The target is a DUF7768 domain-containing protein.

Target sequence: MKKVYICSPYRPTGQNPEAERKRNVEKAQTACRLAIDAGYLPLAPHLYFTQMLNDDELFERFLGMAYGSLWLDEADEMWVIGTELSDGMKQELEYARKKNIPVTMKKV

Starting nanobody, numbered sequentially along the chain: EVQLQASGGGLVQAGGSLRLSCAASRSSVSFLIMGWYRQAPGKQRELVASINHADNTAYPDSVKGRFAISRDNAENTVYLQMNSLKPEDTAVYYCNTILKDLREFWGQGTQVTVSS

Here is the predicted structure of the unmutated complex.
Amino acid sequence: MKKVYICSPYRPTGQNPEAERKRNVEKAQTACRLAIDAGYLPLAPHLYFTQMLNDDELFERFLGMAYGSLWLDEADEMWVIGTELSDGMKQELEYARKKNIPVTMKKV
Amino acid sequence: EVQLQASGGGLVQAGGSLRLSCAASRSSVSFLIMGWYRQAPGKQRELVASINHADNTAYPDSVKGRFAISRDNAENTVYLQMNSLKPEDTAVYYCNTILKDLREFWGQGTQVTVSS
Repeated sequence: MKKVYICSPYRPTGQNPEAERKRNVEKAQTACRLAIDAGYLPLAPHLYFTQMLNDDELFERFLGMAYGSLWLDEADEMWVIGTELSDGMKQELEYARKKNIPVTMKKV
Repeated sequence: EVQLQASGGGLVQAGGSLRLSCAASRSSVSFLIMGWYRQAPGKQRELVASINHADNTAYPDSVKGRFAISRDNAENTVYLQMNSLKPEDTAVYYCNTILKDLREFWGQGTQVTVSS
């Protein structure tokens, strides 16, 4: 079963952060559903590690990103969700390219 | 065991630059995080830069835009470029690593002194 890393936004950009975070989670969940329907095992670190780590704490956020990169190492593909890339998404995309992980843009 | 050797500290005038180096004794790509911390007299040790296995970096607001962390995988060395230094940056700077098995190792400190 192929593993696909879901690259999508999580952190709010400052307007209505609670609502924006919820919409970002829902987009990530929808992307995971598309992956399941297509026969992939979705890897979504930002849906998982943010439940155990405080993303508002600098080191805990960074630790979560480090764990996410370990999951990206195991992925066969990356799906980038949406057209506007956060700084975190840009870093993940750059790493995937270094590792020659195929990248596909997906809409949800 | 990982041994870390930090170097490159010294005395510099405000507005100047320094580049710190932290060399790891084991060159494996097994690290999860490498970072730079600093501690001024009477203060708690604080993170000033970190880099992970995927080259993500993080900085607190106090140094963002002035400090840059980078690494050289061929020598397993992590660098801290410190620009636009202020007297408030005066501290002992320490490097550390957290391995993928979560064991943490610290280097000896290197003194950075910024004169006004």

All structures and effects on binding here are computed predictions, and none has been measured.

What does Y59F + L102P do to the starting design, our first template? The binder's Y59, in CDR2, grazes target L58, while its L102, in CDR3, packs against target Y67. The pair is predicted to impair binding, so the template stays. The variant finds no reliable pose. Proline restricts the backbone and might distort CDR3, but this trial cannot separate the two swaps.

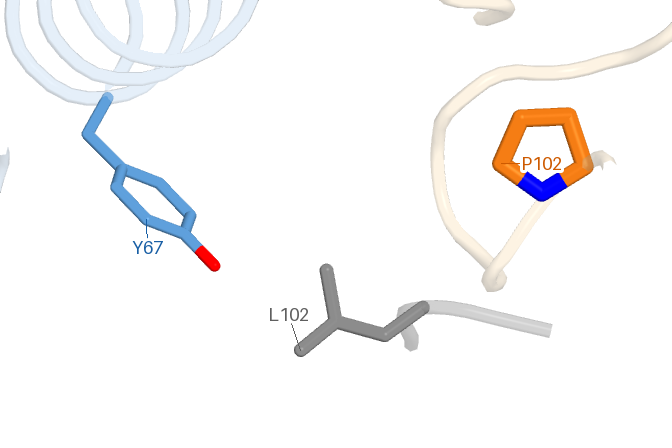
L102P near target Y67, with the variant laid onto the earlier pose, the old side chain gray, the new one orange and target residues blue. In every panel, a dashed line is a polar contact in that particular model; the text goes by what most predictions agree on, which may be fewer bonds.

How does N56H + Y59R fare? In CDR2, N56 rests on target M65 and hydrogen-bonds to Q91, and Y59 only brushes target L58. Predicted binding is about the same, and neither swap is kept. H56 lies against target M65, Q91 and E92 and hydrogen-bonds to S69, while R59 remains peripheral. Trading one hydrogen bond for another may bring little net gain.

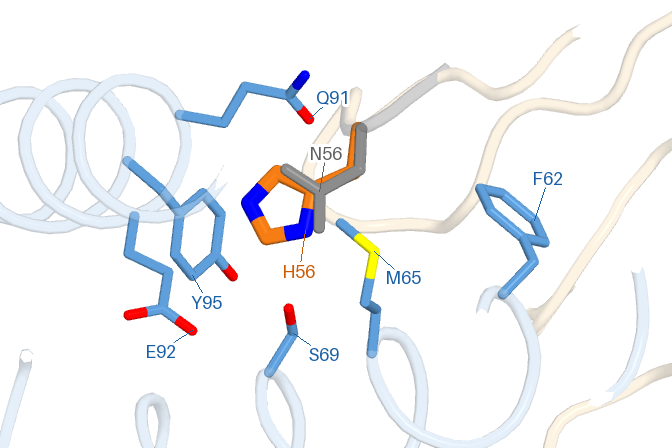
N56H among target M65, S69, Q91 and E92.

What if N56W puts a larger ring where asparagine meets target M65 and Q91? This swap is predicted to improve binding, and it enters the template. W56 spreads over target M65, G68, S69, L72, Q91, E92 and Y95 and hydrogen-bonds to the Q91 backbone. Elsewhere, binder L47 gains target F59 and binder N52 loses A66. Tryptophan probably suits this site because it covers more surface than asparagine or histidine while still donating a hydrogen bond.

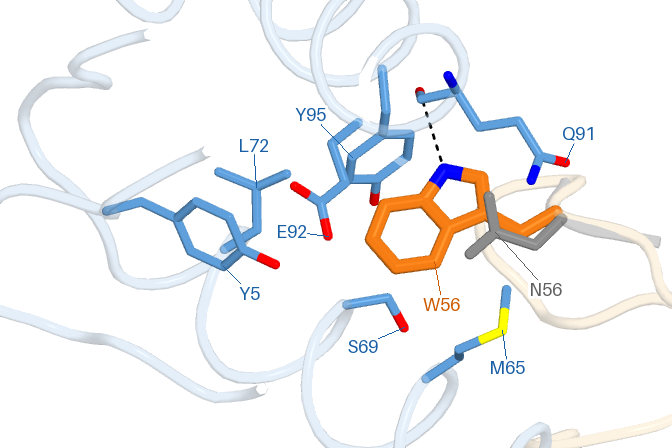
N56W among target M65, S69, L72, Q91, E92 and Y95.

Does Y59N matter, given that the binder's tyrosine skims target L58? Binding is predicted to stay much as it is, and the template keeps Y59. Asparagine makes the same glancing contact, while binder N52 regains target A66 and L47 loses target F59. This side chain seems too marginal for its size to count.

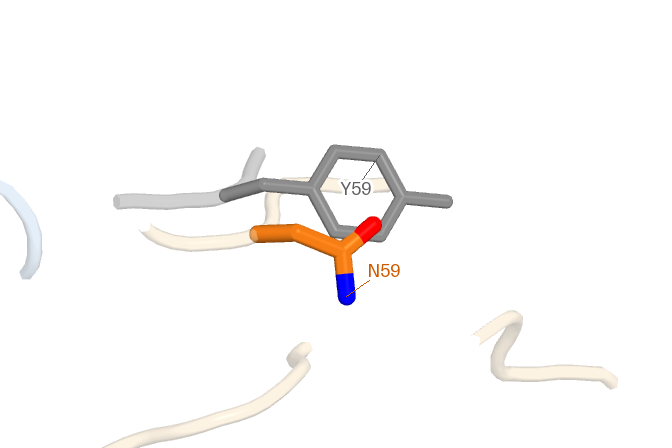
Y59N, with no target residue close enough to be drawn.

What comes of S50L + L102T? The binder's S50, in CDR2, sits against target F62, and L102 now only grazes target Y67. The combination is predicted to improve binding, and both swaps are carried forward. L50 packs on target F59 as well as F62, whereas T102 stays at the fringe. A greasy side chain beside these phenylalanines is a plausible explanation, though the credit belongs to the pair.

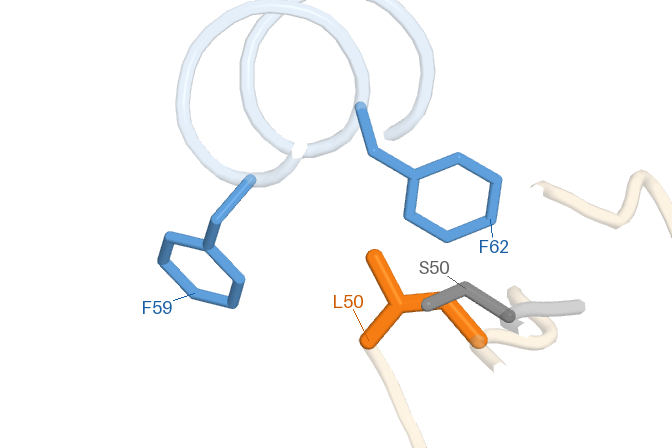
S50L beside target F59 and F62.

Where does L50S + I51L lead? The binder's L50 lies on target F59 and F62, and its neighbor I51 scarcely reaches F62. These swaps are predicted to impair binding greatly and are dropped. Serine keeps F62 but loses F59, L51 remains marginal, and binder N52 picks up target A66. Lost hydrophobic packing is a likely cause, although the change at 51 could also unsettle CDR2.

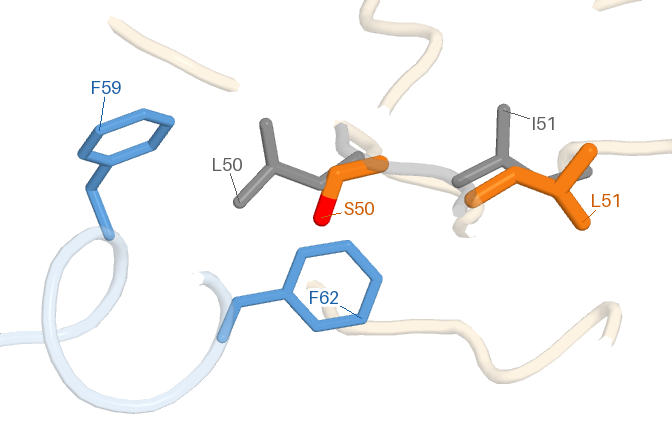
L50S + I51L near target F59 and F62.

What about Y59F alone, which removes a hydroxyl from the binder ring brushing target L58? No real change in binding is predicted, so tyrosine stays. Phenylalanine touches the target just as lightly. This points to L102P as the likelier trouble in the first trial, though the template has changed since then.

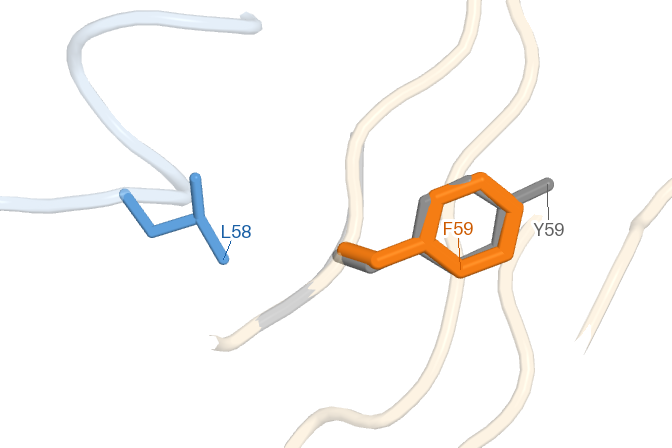
Y59F near target L58.

How does the interface respond to L32Y + N52W? In CDR1, L32 nestles against target A66, Y67 and L70, and in CDR2, N52 contacts target F62. The pair is predicted to impair binding severely, and the template is unchanged. W52 reaches target F62, A66 and L70, but Y32 has no lasting contact. Binder I33 loses target F59 and A66, while W56 gains F62. The large rings may compete for space and push CDR1 away.

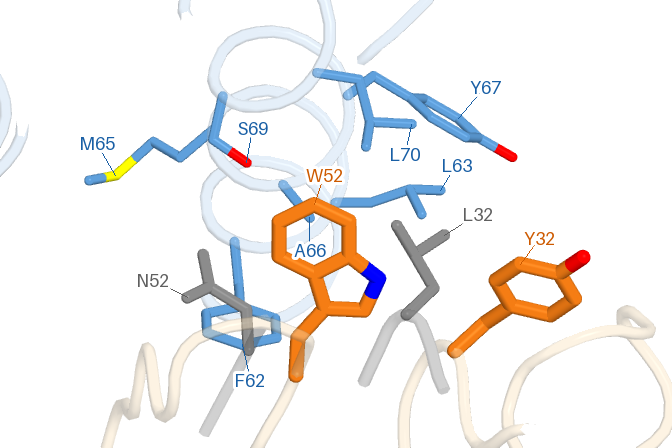
N52W + L32Y around target F62, A66, Y67 and L70.

What happens when A58V enlarges the CDR2 alanine resting on target F62? Predicted binding holds level, and A58 is retained. Valine keeps F62 and also touches target L58. There seems to be room for a small branched side chain, but little reward for it.

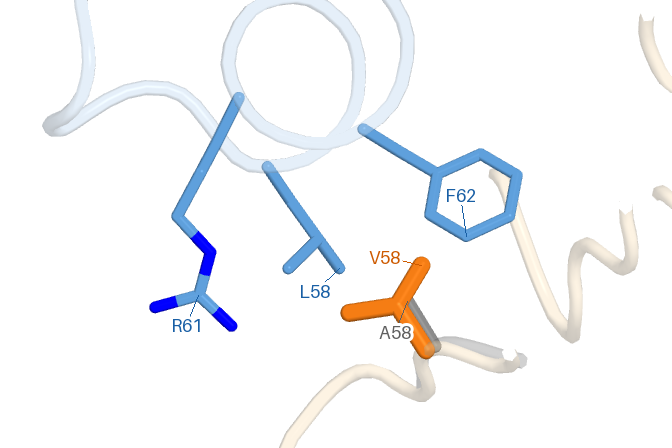
A58V beside target L58 and F62.

And I98Y, which replaces a CDR3 isoleucine packed against target F59? The swap is predicted to make little difference to binding and is not adopted. Tyrosine only skims target F59 and L63. Since the looser contact has no evident cost, this position probably contributes modestly.

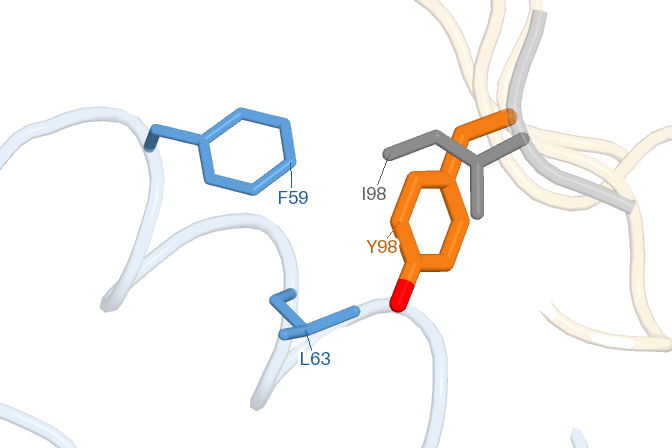
I98Y near target F59 and L63.

How does L50Y compare with the binder's leucine against target F59 and F62? It is predicted to impair binding, so leucine remains. Tyrosine touches both phenylalanines, but binder I33 and L47 lose target F59, even as N52 gains A66 and W56 gains G68. The longer, rigid side chain may keep its neighbors from settling onto the target.

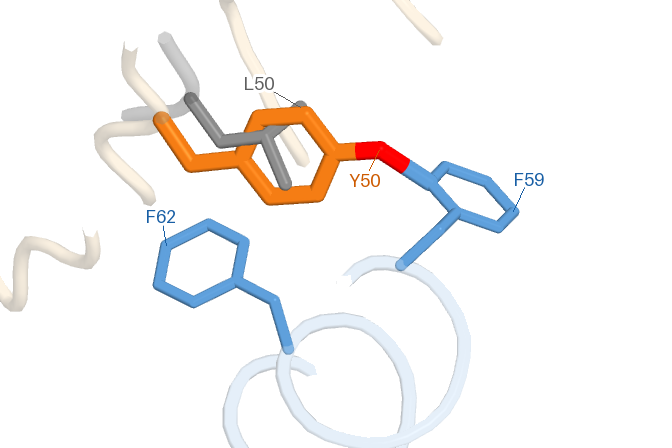
L50Y against target F59 and F62.

What does N52F do by itself, where the binder's asparagine meets target F62? The prediction is that it impairs binding, and N52 stays. The new ring covers target F62, A66 and L70, and binder W56 gains F62. However, binder L32 loses A66 and L70, and I33 loses A66. As with tryptophan here, the ring appears to take over surface that CDR1 uses better.

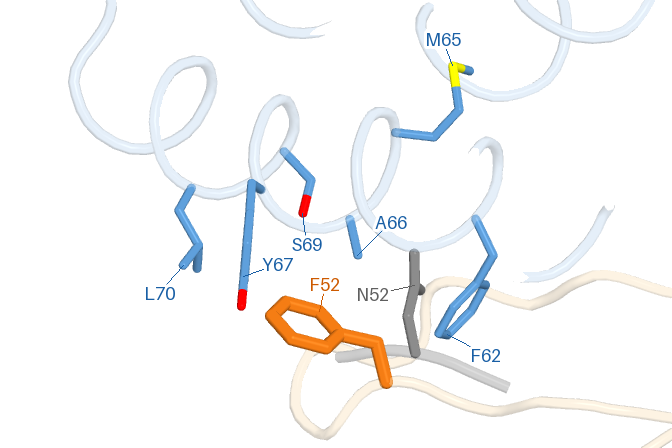
N52F among target F62, A66 and L70.

What follows from L32K, placing a charge where the binder's leucine meets target A66, Y67 and L70? This is predicted to impair binding sharply and is discarded. Lysine finds no stable contact, binder I33 loses target F59 and L63, and L47 loses target L58. The nonpolar patch probably offers nothing to offset burying a charge. Tyrosine also failed to settle here, suggesting a need for a compact hydrophobic residue.

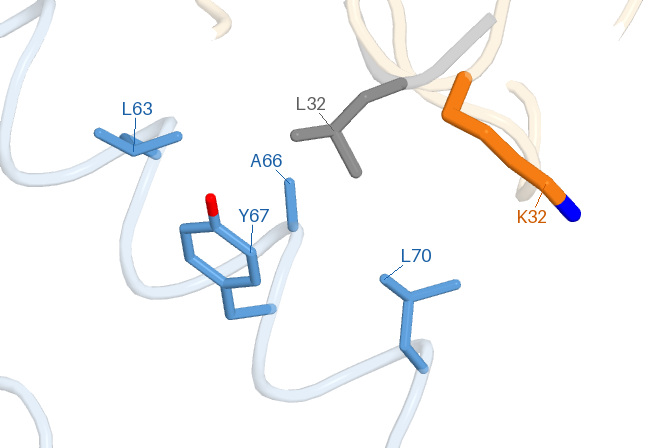
L32K near target A66, Y67 and L70.

How is A58W received at the binder alanine that touches target F62? Tryptophan is predicted to impair binding, leaving the template as it is. It packs on target L58 and F62, binder L50 gains L58, W56 gains F62, and N52 hydrogen-bonds to the F62 backbone. Yet binder I33 loses target F59 and A66, and L47 loses L58. A space that tolerates valine may be too tight for tryptophan without shifting the binder.

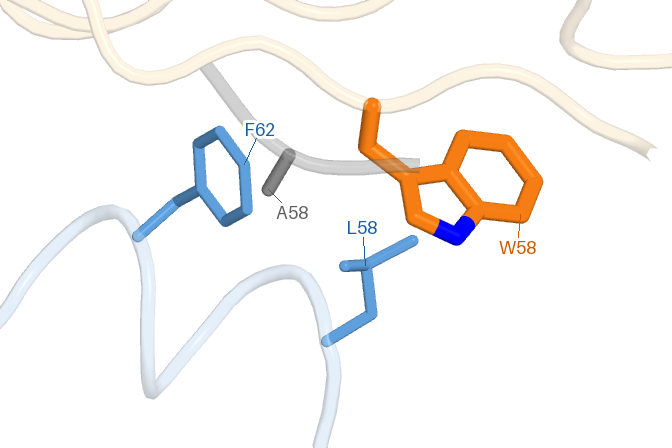
A58W beside target L58 and F62.

What is the effect of A54M, lengthening the CDR2 residue that lies on target Y95? It is predicted to impair binding markedly, so alanine is kept. Methionine touches target S69 and Y95, the very residues binder W56 now loses, and I33 slips off target F59. The longer chain likely intrudes on the tryptophan's site.

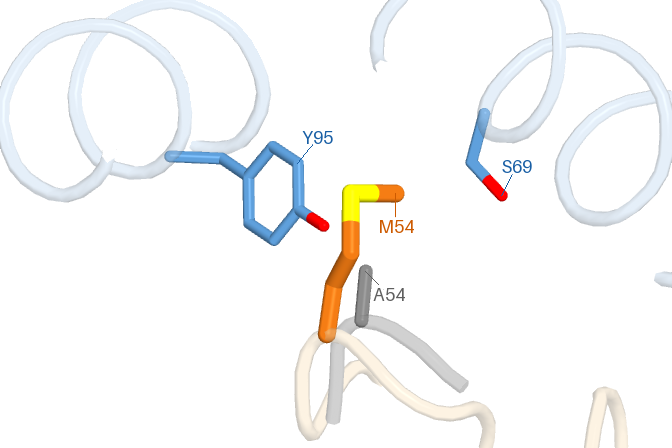
A54M near target S69 and Y95.

What about N52L + A58M, at binder positions that both contact target F62? Together they are predicted to impair binding, and neither is carried forward. L52 adds target A66, and M58 stretches across target L58, R61, F62 and M65. Meanwhile binder L32 loses target Y67, and L47 loses F59. Extra bulk may again displace established packing, though either swap could be responsible.

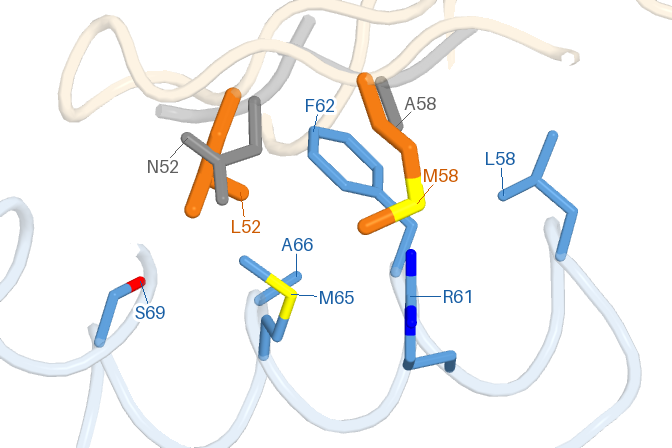
N52L + A58M around target L58, R61, F62, M65 and A66.

How does H53R turn out, replacing a CDR2 histidine that leans on target L70? The swap is predicted to improve binding and joins the template. Arginine makes no persistent contact with the target, so the contacts do not explain the gain. Longer-range attraction to target D73 is conceivable, but no salt bridge appears.

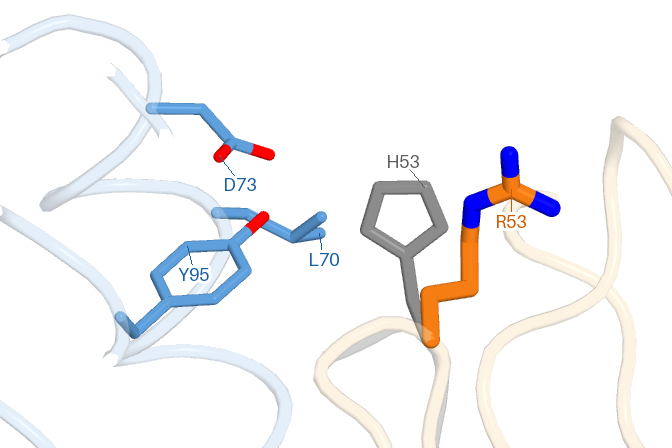
H53R near target L70, D73 and Y95.

What does A54R bring next door, where the binder's alanine packs on target Y95? It is predicted to impair binding heavily, and the template stands. R54 keeps Y95 and forms a salt bridge with target D73. Binder W56 gains target L72 and T57 makes a backbone hydrogen bond to Q91, but L32 loses L70. Taken with methionine, this suggests that a long side chain fits poorly here, even with a charged partner available.

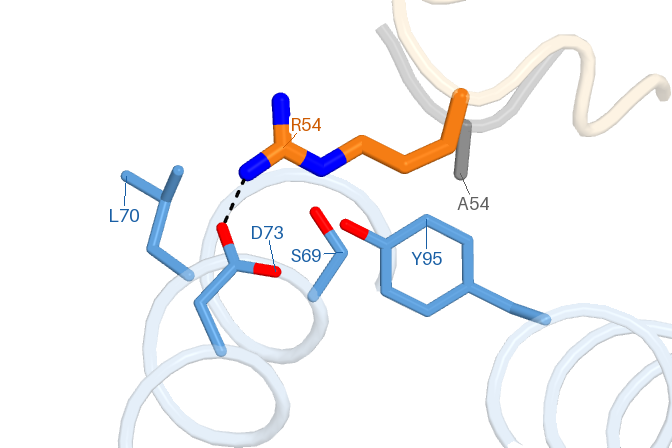
A54R near target D73 and Y95.

Where does L50H leave the binder, with histidine replacing the leucine on target F59 and F62? It is predicted to impair binding greatly, and L50 is retained. Histidine touches both rings and binder W56 gains target L72, but I33 loses target F59. A polar ring is probably costly to bury here, consistent with leucine faring better than tyrosine and the serine-bearing variants.

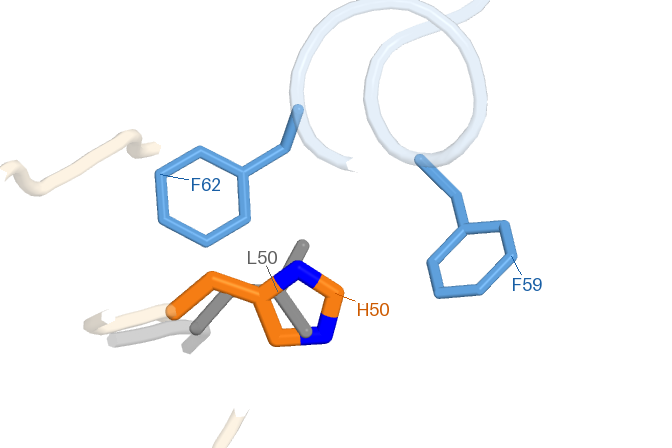
L50H against target F59 and F62.

The best design overall carries S50L + H53R + N56W + L102T. It has a confidently modelled interface and is predicted to bind far better than the starting nanobody.

Final sequence: EVQLQASGGGLVQAGGSLRLSCAASRSSVSFLIMGWYRQAPGKQRELVALINRADWTAYPDSVKGRFAISRDNAENTVYLQMNSLKPEDTAVYYCNTILKDTREFWGQGTQVTVSS

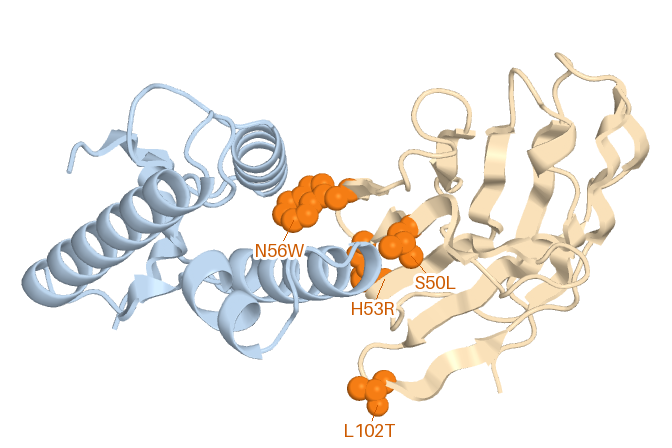
The final complex, with the target pale blue, the binder pale orange and side chains that differ from the start as orange spheres.

The predictions favor a binder that covers this target's helical, largely hydrophobic face with closely fitted side chains. Leucine at binder position 32 suits target A66, Y67 and L70, and leucine at 50 suits F59 and F62. Tryptophan at 56 spans target M65, S69, Q91, E92 and Y95. Binder I33 lies across target F59, F62, L63 and A66, with support from framework residues L47 and P60, though none of these is varied.

Around this core, the predictions favor small binder residues: asparagine at 52, alanine at 54, and alanine or valine at 58. Arginine is preferred to histidine at 53 for unclear reasons, position 59 is permissive, and 98 accepts tyrosine. They disfavor a charge at 32, tyrosine or histidine at 50, added bulk at 52 or 54, tryptophan at 58, and possibly proline at 102. Above all, they argue against adding contacts at the expense of the packing that L32, I33 and W56 already provide.